# Mutating a nanobody against a gene transfer agent family protein

A largely helical surface that mixes aliphatic side chains with charged ones poses a two-part problem: a binder must cover the nonpolar groups without leaving the nearby charges buried and unpaired. Here a nanobody (VHH) faces such a site on a gene transfer agent family protein from Sphingomonadales. All structures are computed, and every outcome rests on a prediction of the interface, with no affinity measured.

Target sequence: MSGAVNSARGEAALELGGETLRLRPSFAALVAAEEEPGPLFELVDRAADGKLSLSDIAALFWHCLVDPPGGLTREALGEAIVEAGLAKLSPVLRGILKQILGGR

Starting nanobody: QVQLVESGGGLVQPGGSLRLSCAASGFVLSFKPTSWVRQAPGEGFEWVSSITFFDDIKDGDSAKGRFTTSRDDAKNTLYLQMSNLQPEDTGVYYCATQIGASSNTEFDSWGQGTQVTVSS

Backbone model:
Amino acid sequence: MSGAVNSARGEAALELGGETLRLRPSFAALVAAEEEPGPLFELVDRAADGKLSLSDIAALFWHCLVDPPGGLTREALGEAIVEAGLAKLSPVLRGILKQILGGR
Amino acid sequence: QVQLVESGGGLVQPGGSLRLSCAASGFVLSFKPTSWVRQAPGEGFEWVSSITFFDDIKDGDSAKGRFTTSRDDAKNTLYLQMSNLQPEDTGVYYCATQIGASSNTEFDSWGQGTQVTVSS
Repeated sequence: MSGAVNSARGEAALELGGETLRLRPSFAALVAAEEEPGPLFELVDRAADGKLSLSDIAALFWHCLVDPPGGLTREALGEAIVEAGLAKLSPVLRGILKQILGGR
Repeated sequence: QVQLVESGGGLVQPGGSLRLSCAASGFVLSFKPTSWVRQAPGEGFEWVSSITFFDDIKDGDSAKGRFTTSRDDAKNTLYLQMSNLQPEDTGVYYCATQIGASSNTEFDSWGQGTQVTVSS
């Protein structure tokens, strides 16, 4: 069971498949994310230009997970993102990327 | 596949208001920088406003102070709330996806447009 979202810490809730996942774009999470989709400034630029990919989104969400349910895999997260639909998830993604741009 | 459908146009008296909608399908609207563009009878296209994924809104001179652009991510729909409409606002209003966030003159997908007529 995930803990409550703490917006003062920059946490966001991601609603997937009846579960509420906690996301926090911490320094460690963002460093880890840069190893996969690349430098965060380039990710933000792609978002502004309408060129985000599903892999970009999945990687960012994956590395920002806090205390995920036991057994959650990267593949399961990706499938859940597709099932939920990117339009529904865009406000959560926007909130995370805005923290990268403007800090907390 | 990719489709944009504008609606909400109509005939209105000077000083009146209209709310235009642009429903997108085949892609996630919020992930694309998107503009409202209009064409008055016998004129070229005029950029009205734009919005990015980050909700950065830019207004052209014709829109400042009178028009408000917004987007509902869950409904995949873009809106233009127009107020204090004048006869020179008459034209066909389009929504269009931009090639990039800084490009308000180059578009890759267009709707068919909705007619706005301001006449007493």

Numbering is sequential along each chain and follows no antibody scheme. In the starting model, the binder's CDR1 residues V28, S30, F31 and P33 and CDR2 residues F53, F54 and D55 meet the target, along with framework D73 and CDR3 A101. Each mutant is made from, and compared with, the best design so far, initially the starting nanobody. All mutations are in the binder.

## 1. K32Y/F53L

K32Y/F53L ranks far lower than the starting design. Beforehand, K32 in CDR1 only grazes target G50, while F53 in CDR2 rests against target A47, L93, R94 and L97 and makes a backbone hydrogen bond to R94. The mutant cannot be placed reliably, and this pair alone does not show which mutation is responsible.

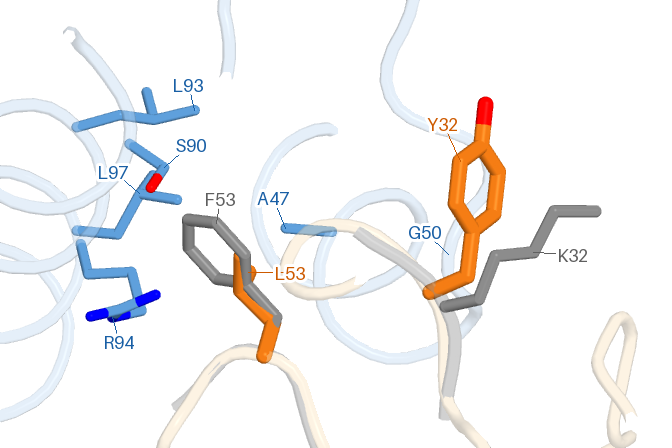
Close-up of K32Y/F53L with target A47, G50, L93 and R94; old side chains are gray, new ones orange and target residues blue. Dashes in these pictures mark polar contacts in a single prediction; some don't hold up in repeat predictions, and the text doesn't count them.

## 2. F53L

On its own, F53L is predicted to impair binding severely, again leaving no dependable pose. This mutation is therefore enough to account for the previous result. Leucine is hydrophobic too, but it probably cannot reproduce the broad, flat contact of the ring with target A47, L93, R94 and L97.

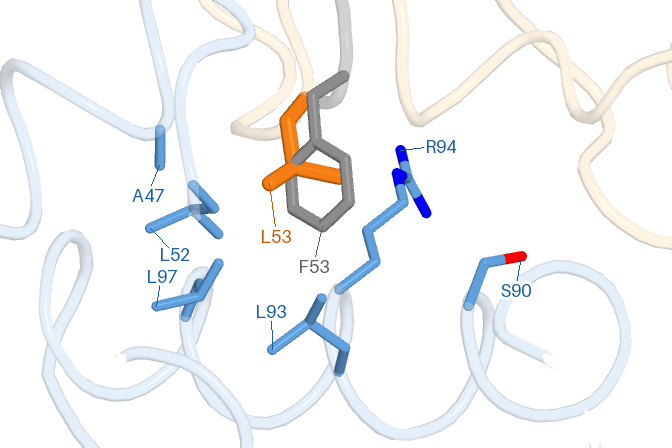
F53L with target A47, L93, R94 and L97.

## 3. V28I/K32R

The CDR1 mutant V28I/K32R ranks worse. V28 lies against target L86 and A87, and K32 just reaches target G50. Both mutations preserve chemical character while adding bulk, yet the docking becomes uncertain. Their effects cannot be separated, and the starting design is kept.

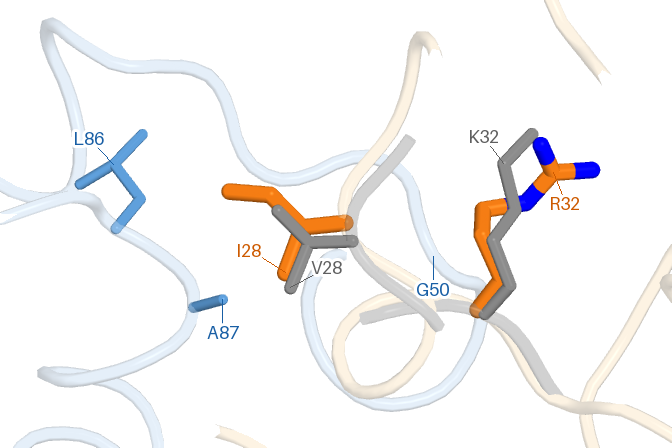
V28I/K32R with target G50, L86 and A87.

## 4. F53E

With F53E, predicted affinity is much lower, and no trustworthy complex emerges. Glutamate might in principle pair with target R94, but the phenylalanine it replaces also covers target A47, L93 and L97. Losing that cover and bringing a charge to a nonpolar surface plausibly outweighs any attraction.

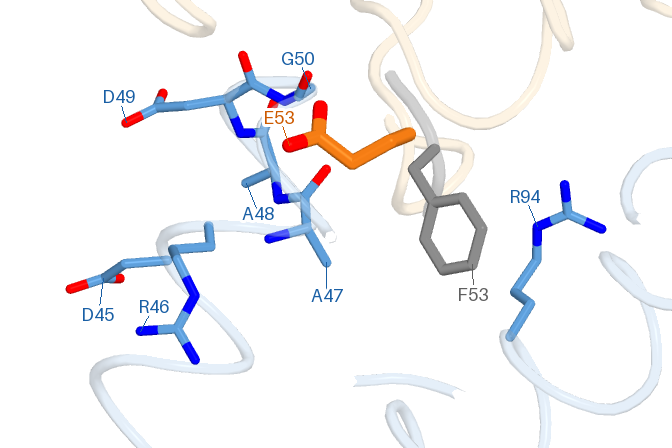
F53E, laid onto the earlier design's pose, with target A47, A48, D49 and R94.

## 5. S30Y

S30Y ranks far below the starting design. The small CDR1 serine hydrogen-bonds to target S90, whereas the tyrosine mutant has no well-defined binding mode. Tyrosine also carries a hydroxyl, but on the end of a large ring, for which there may be no room so close to the helix.

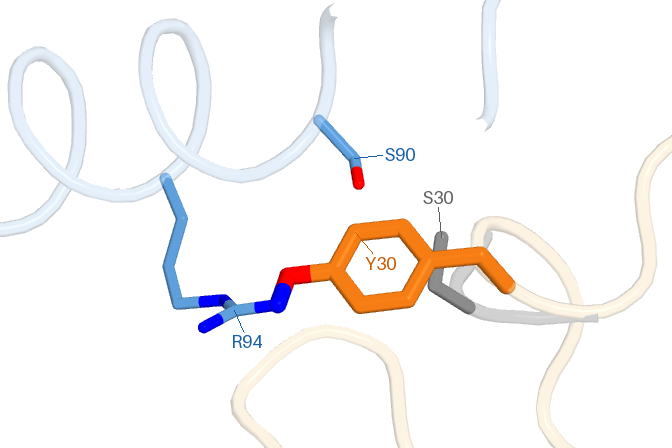
S30Y with target S90 and R94.

## 6. S30T/F54W

A large drop in predicted affinity follows S30T/F54W. Originally S30 bonds to target S90, and F54 in CDR2 spans target V44, A47, A48, L97, K98 and L101, with a backbone hydrogen bond to K98. The mutant's placement is unreliable. Either the added methyl or the larger ring could crowd the interface.

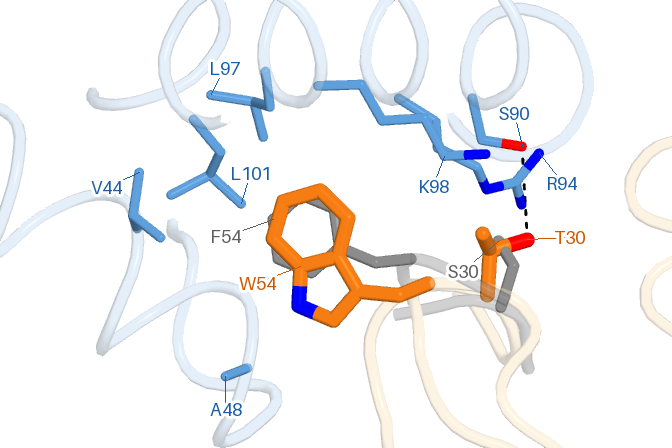
S30T/F54W with target V44, A48, S90, L97, K98 and L101.

## 7. S30P/T52N

S30P/T52N is predicted to improve binding and becomes the best design so far. P30 gives up the hydrogen bond to target S90 and only brushes S90 and R94. In CDR2, N52 lightly meets target A48, where threonine had no steady partner. Binder F31 and A101 gain contacts with target L52 and D49, respectively, while binder F53 loses target L97 and binder D73 loses target P91. Proline may stiffen CDR1 in a useful shape, but neither mutation can be credited alone.

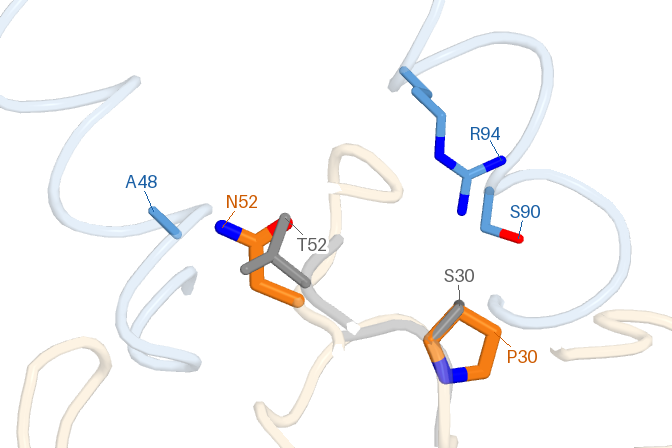
S30P/T52N with target A48, S90 and R94.

## 8. F54I/D55Q

Against this new reference, F54I/D55Q ranks much worse and yields no credible pose. It removes both the ring that reaches from target V44 to L101 and the charge with which D55 forms a salt bridge to target R94. Isoleucine's branching next to the backbone could hurt, as could glutamine's neutrality; the pair does not distinguish them.

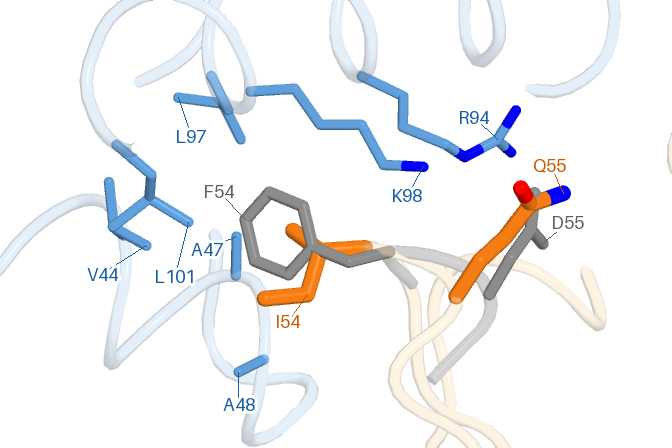
F54I/D55Q with target V44, A48, R94, L97 and K98.

## 9. F53V

F53V is predicted to impair binding greatly. The ring that contacts target A47, L93 and R94 gives way to a short, branched side chain, and the complex is no longer modelled with confidence. Together with leucine and glutamate, valine suggests that this position needs the size and flatness of an aromatic ring.

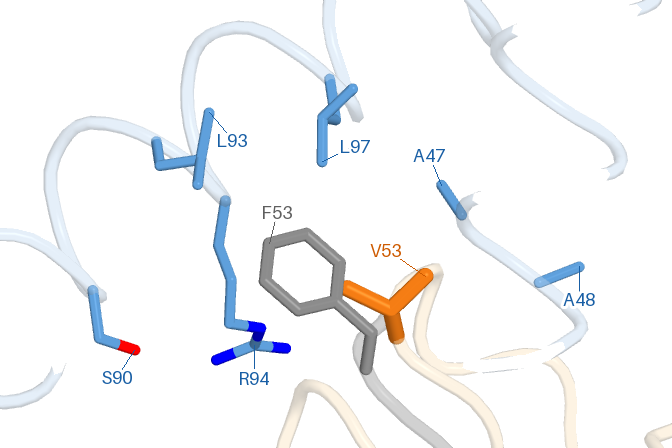
F53V with target A47, L93, R94 and L97.

## 10. D55A

Predicted affinity is lower for D55A. The nanobody still docks, but the salt bridge to target R94 shrinks to a faint touch from alanine. Because this mutation stands alone, it supports a real contribution from the aspartate, most likely through charge pairing.

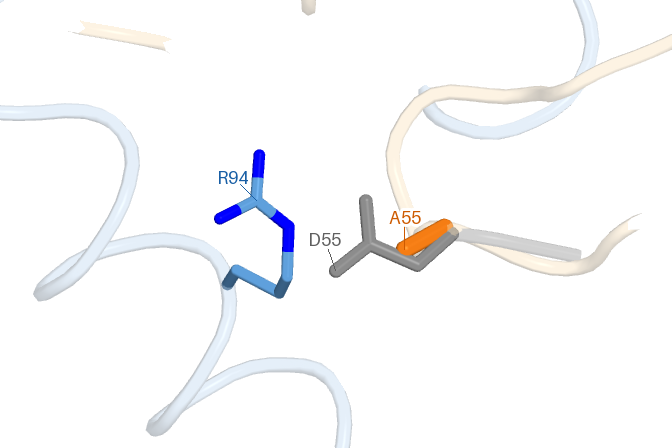
D55A with target R94.

## 11. F31K

F31K ranks far lower, with no secure placement on the target. In CDR1, F31 nestles among target L52, I57, L86, S90 and L93, a mostly aliphatic patch. Lysine probably fills this space poorly, and none of these residues offers its charge an acidic partner.

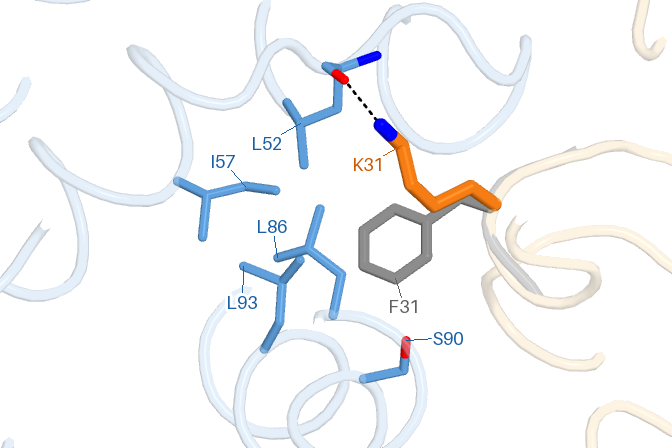
F31K with target L52, I57, L86, S90 and L93.

## 12. F54L

F54L ranks higher and is carried forward along with S30P/T52N. Leucine retains target A48 and L97 but gives up V44, A47, L101 and K98, including the backbone hydrogen bond. Meanwhile, binder N52 settles against target A48, and binder F53 gains target S90 and recovers L97. The smaller side chain may let its neighbors seat better, an advantage that its own contacts would not reveal.

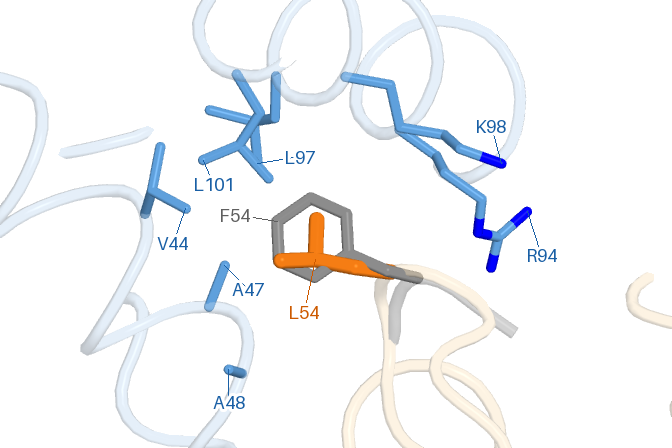
F54L with target V44, A47, A48, L97, K98 and L101.

## 13. N52Q/D55N

N52Q/D55N is predicted to impair binding sharply relative to the best design so far. Q52 still meets target A48, but binder L54 loses that contact. N55 stays against target R94 without forming a salt bridge. The missing charge agrees with the D55A result, although the longer side chain at 52 may share the blame.

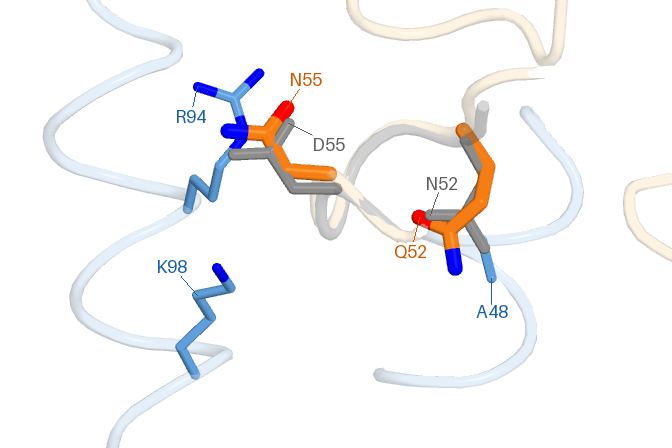
N52Q/D55N with target A48, R94 and K98.

## 14. G100E

G100E ranks about level with the best design so far and is not retained. This CDR3 glycine makes only marginal contact with target D49, and the glutamate is just as marginal against target K51. Although the charges are complementary, no salt bridge appears.

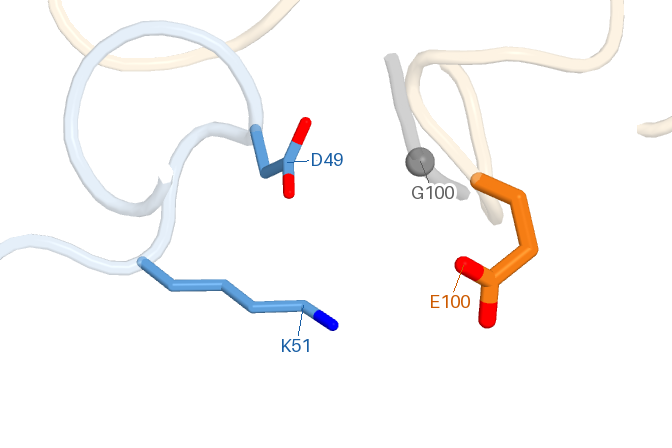
G100E with target D49 and K51.

## 15. F31Y

Predicted affinity is higher with F31Y, which joins the best design so far. The ring remains against target L52, L86, S90 and L93, and tyrosine adds a hydrogen bond to the backbone of L86. Its contact with target I57 is lost, as is that of binder V28 with target L86. Unlike lysine, tyrosine preserves the aromatic surface, and its polar tip finds a partner, which likely explains the gain.

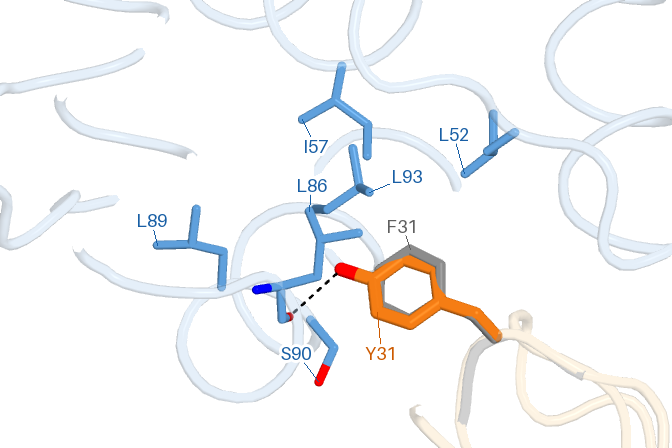
F31Y with target L52, I57, L86, S90 and L93.

## 16. K32Q

K32Q leaves the ranking essentially unchanged and is not adopted. Lysine has no steady target partner at this stage, and glutamine merely skims target G50. Binder A101 picks up contact with target A48 and a backbone hydrogen bond to target D49, without evident benefit. The charge at 32 appears dispensable.

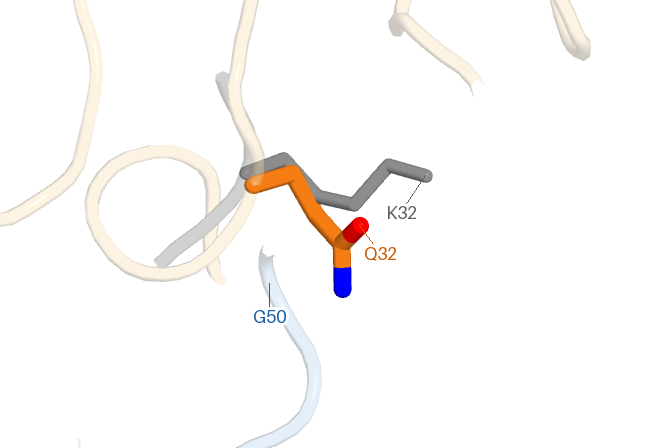
K32Q with target G50.

## 17. L54P

L54P ranks far worse. Leucine lies against target L97, whereas the proline mutant cannot be docked convincingly. Proline has less reach, lacks a backbone NH and restricts the chain, so it may distort the loop that also presents binder F53 and D55.

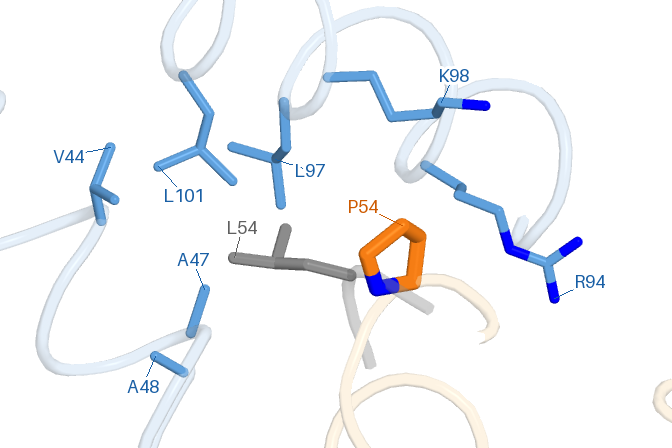
L54P with target A48, R94, L97 and K98.

## 18. G100K/D108E

For G100K/D108E, predicted affinity is about the same, and neither mutation is kept. Neither CDR3 position holds a steady target contact before or after, which fits the neutral result. Binder V28 regains target L86, with no clear effect on the ranking.

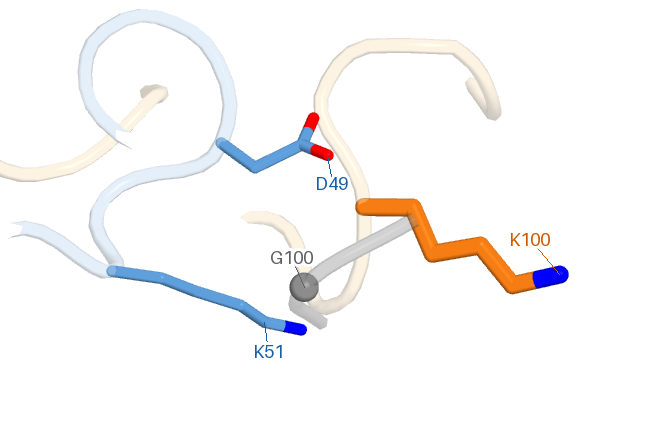
G100K with target D49 and K51.

## The final design and what this target favors

The best design overall carries S30P/F31Y/T52N/F54L. It ranks far better than the starting nanobody, although its interface is predicted with only moderate confidence.

Final nanobody: QVQLVESGGGLVQPGGSLRLSCAASGFVLPYKPTSWVRQAPGEGFEWVSSINFLDDIKDGDSAKGRFTTSRDDAKNTLYLQMSNLQPEDTGVYYCATQIGASSNTEFDSWGQGTQVTVSS

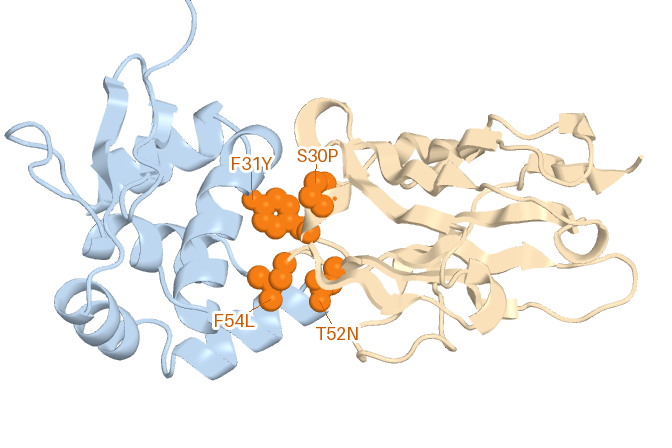
The whole final complex, with the target pale blue, the binder pale orange and side chains that differ from the start as orange spheres.

The predictions favor two aromatic anchors. Binder position 31 does best with tyrosine, which lies among target L52, L86, S90 and L93 and bonds to the L86 backbone. Position 53 favors phenylalanine against target A47, S90, L93, R94 and L97. Beside it, leucine at 54 outperforms phenylalanine despite touching less of the target.

Target R94 appears to want acidic partners. Binder D55 supplies one, and every mutant lacking it ranks lower. Binder D73 also pairs with R94 and hydrogen-bonds to target S90, while binder R71 puts a like charge near R94; neither position is tested. Binder P30 and N52 are favored as a pair. Binder V28 and P33 add contacts with target A87 and D49, respectively, while K32Q and the CDR3 mutations make little difference.

The predictions argue against tyrosine at 30, lysine at 31, aliphatic or acidic replacements at 53, proline at 54 and loss of the negative charge at 55.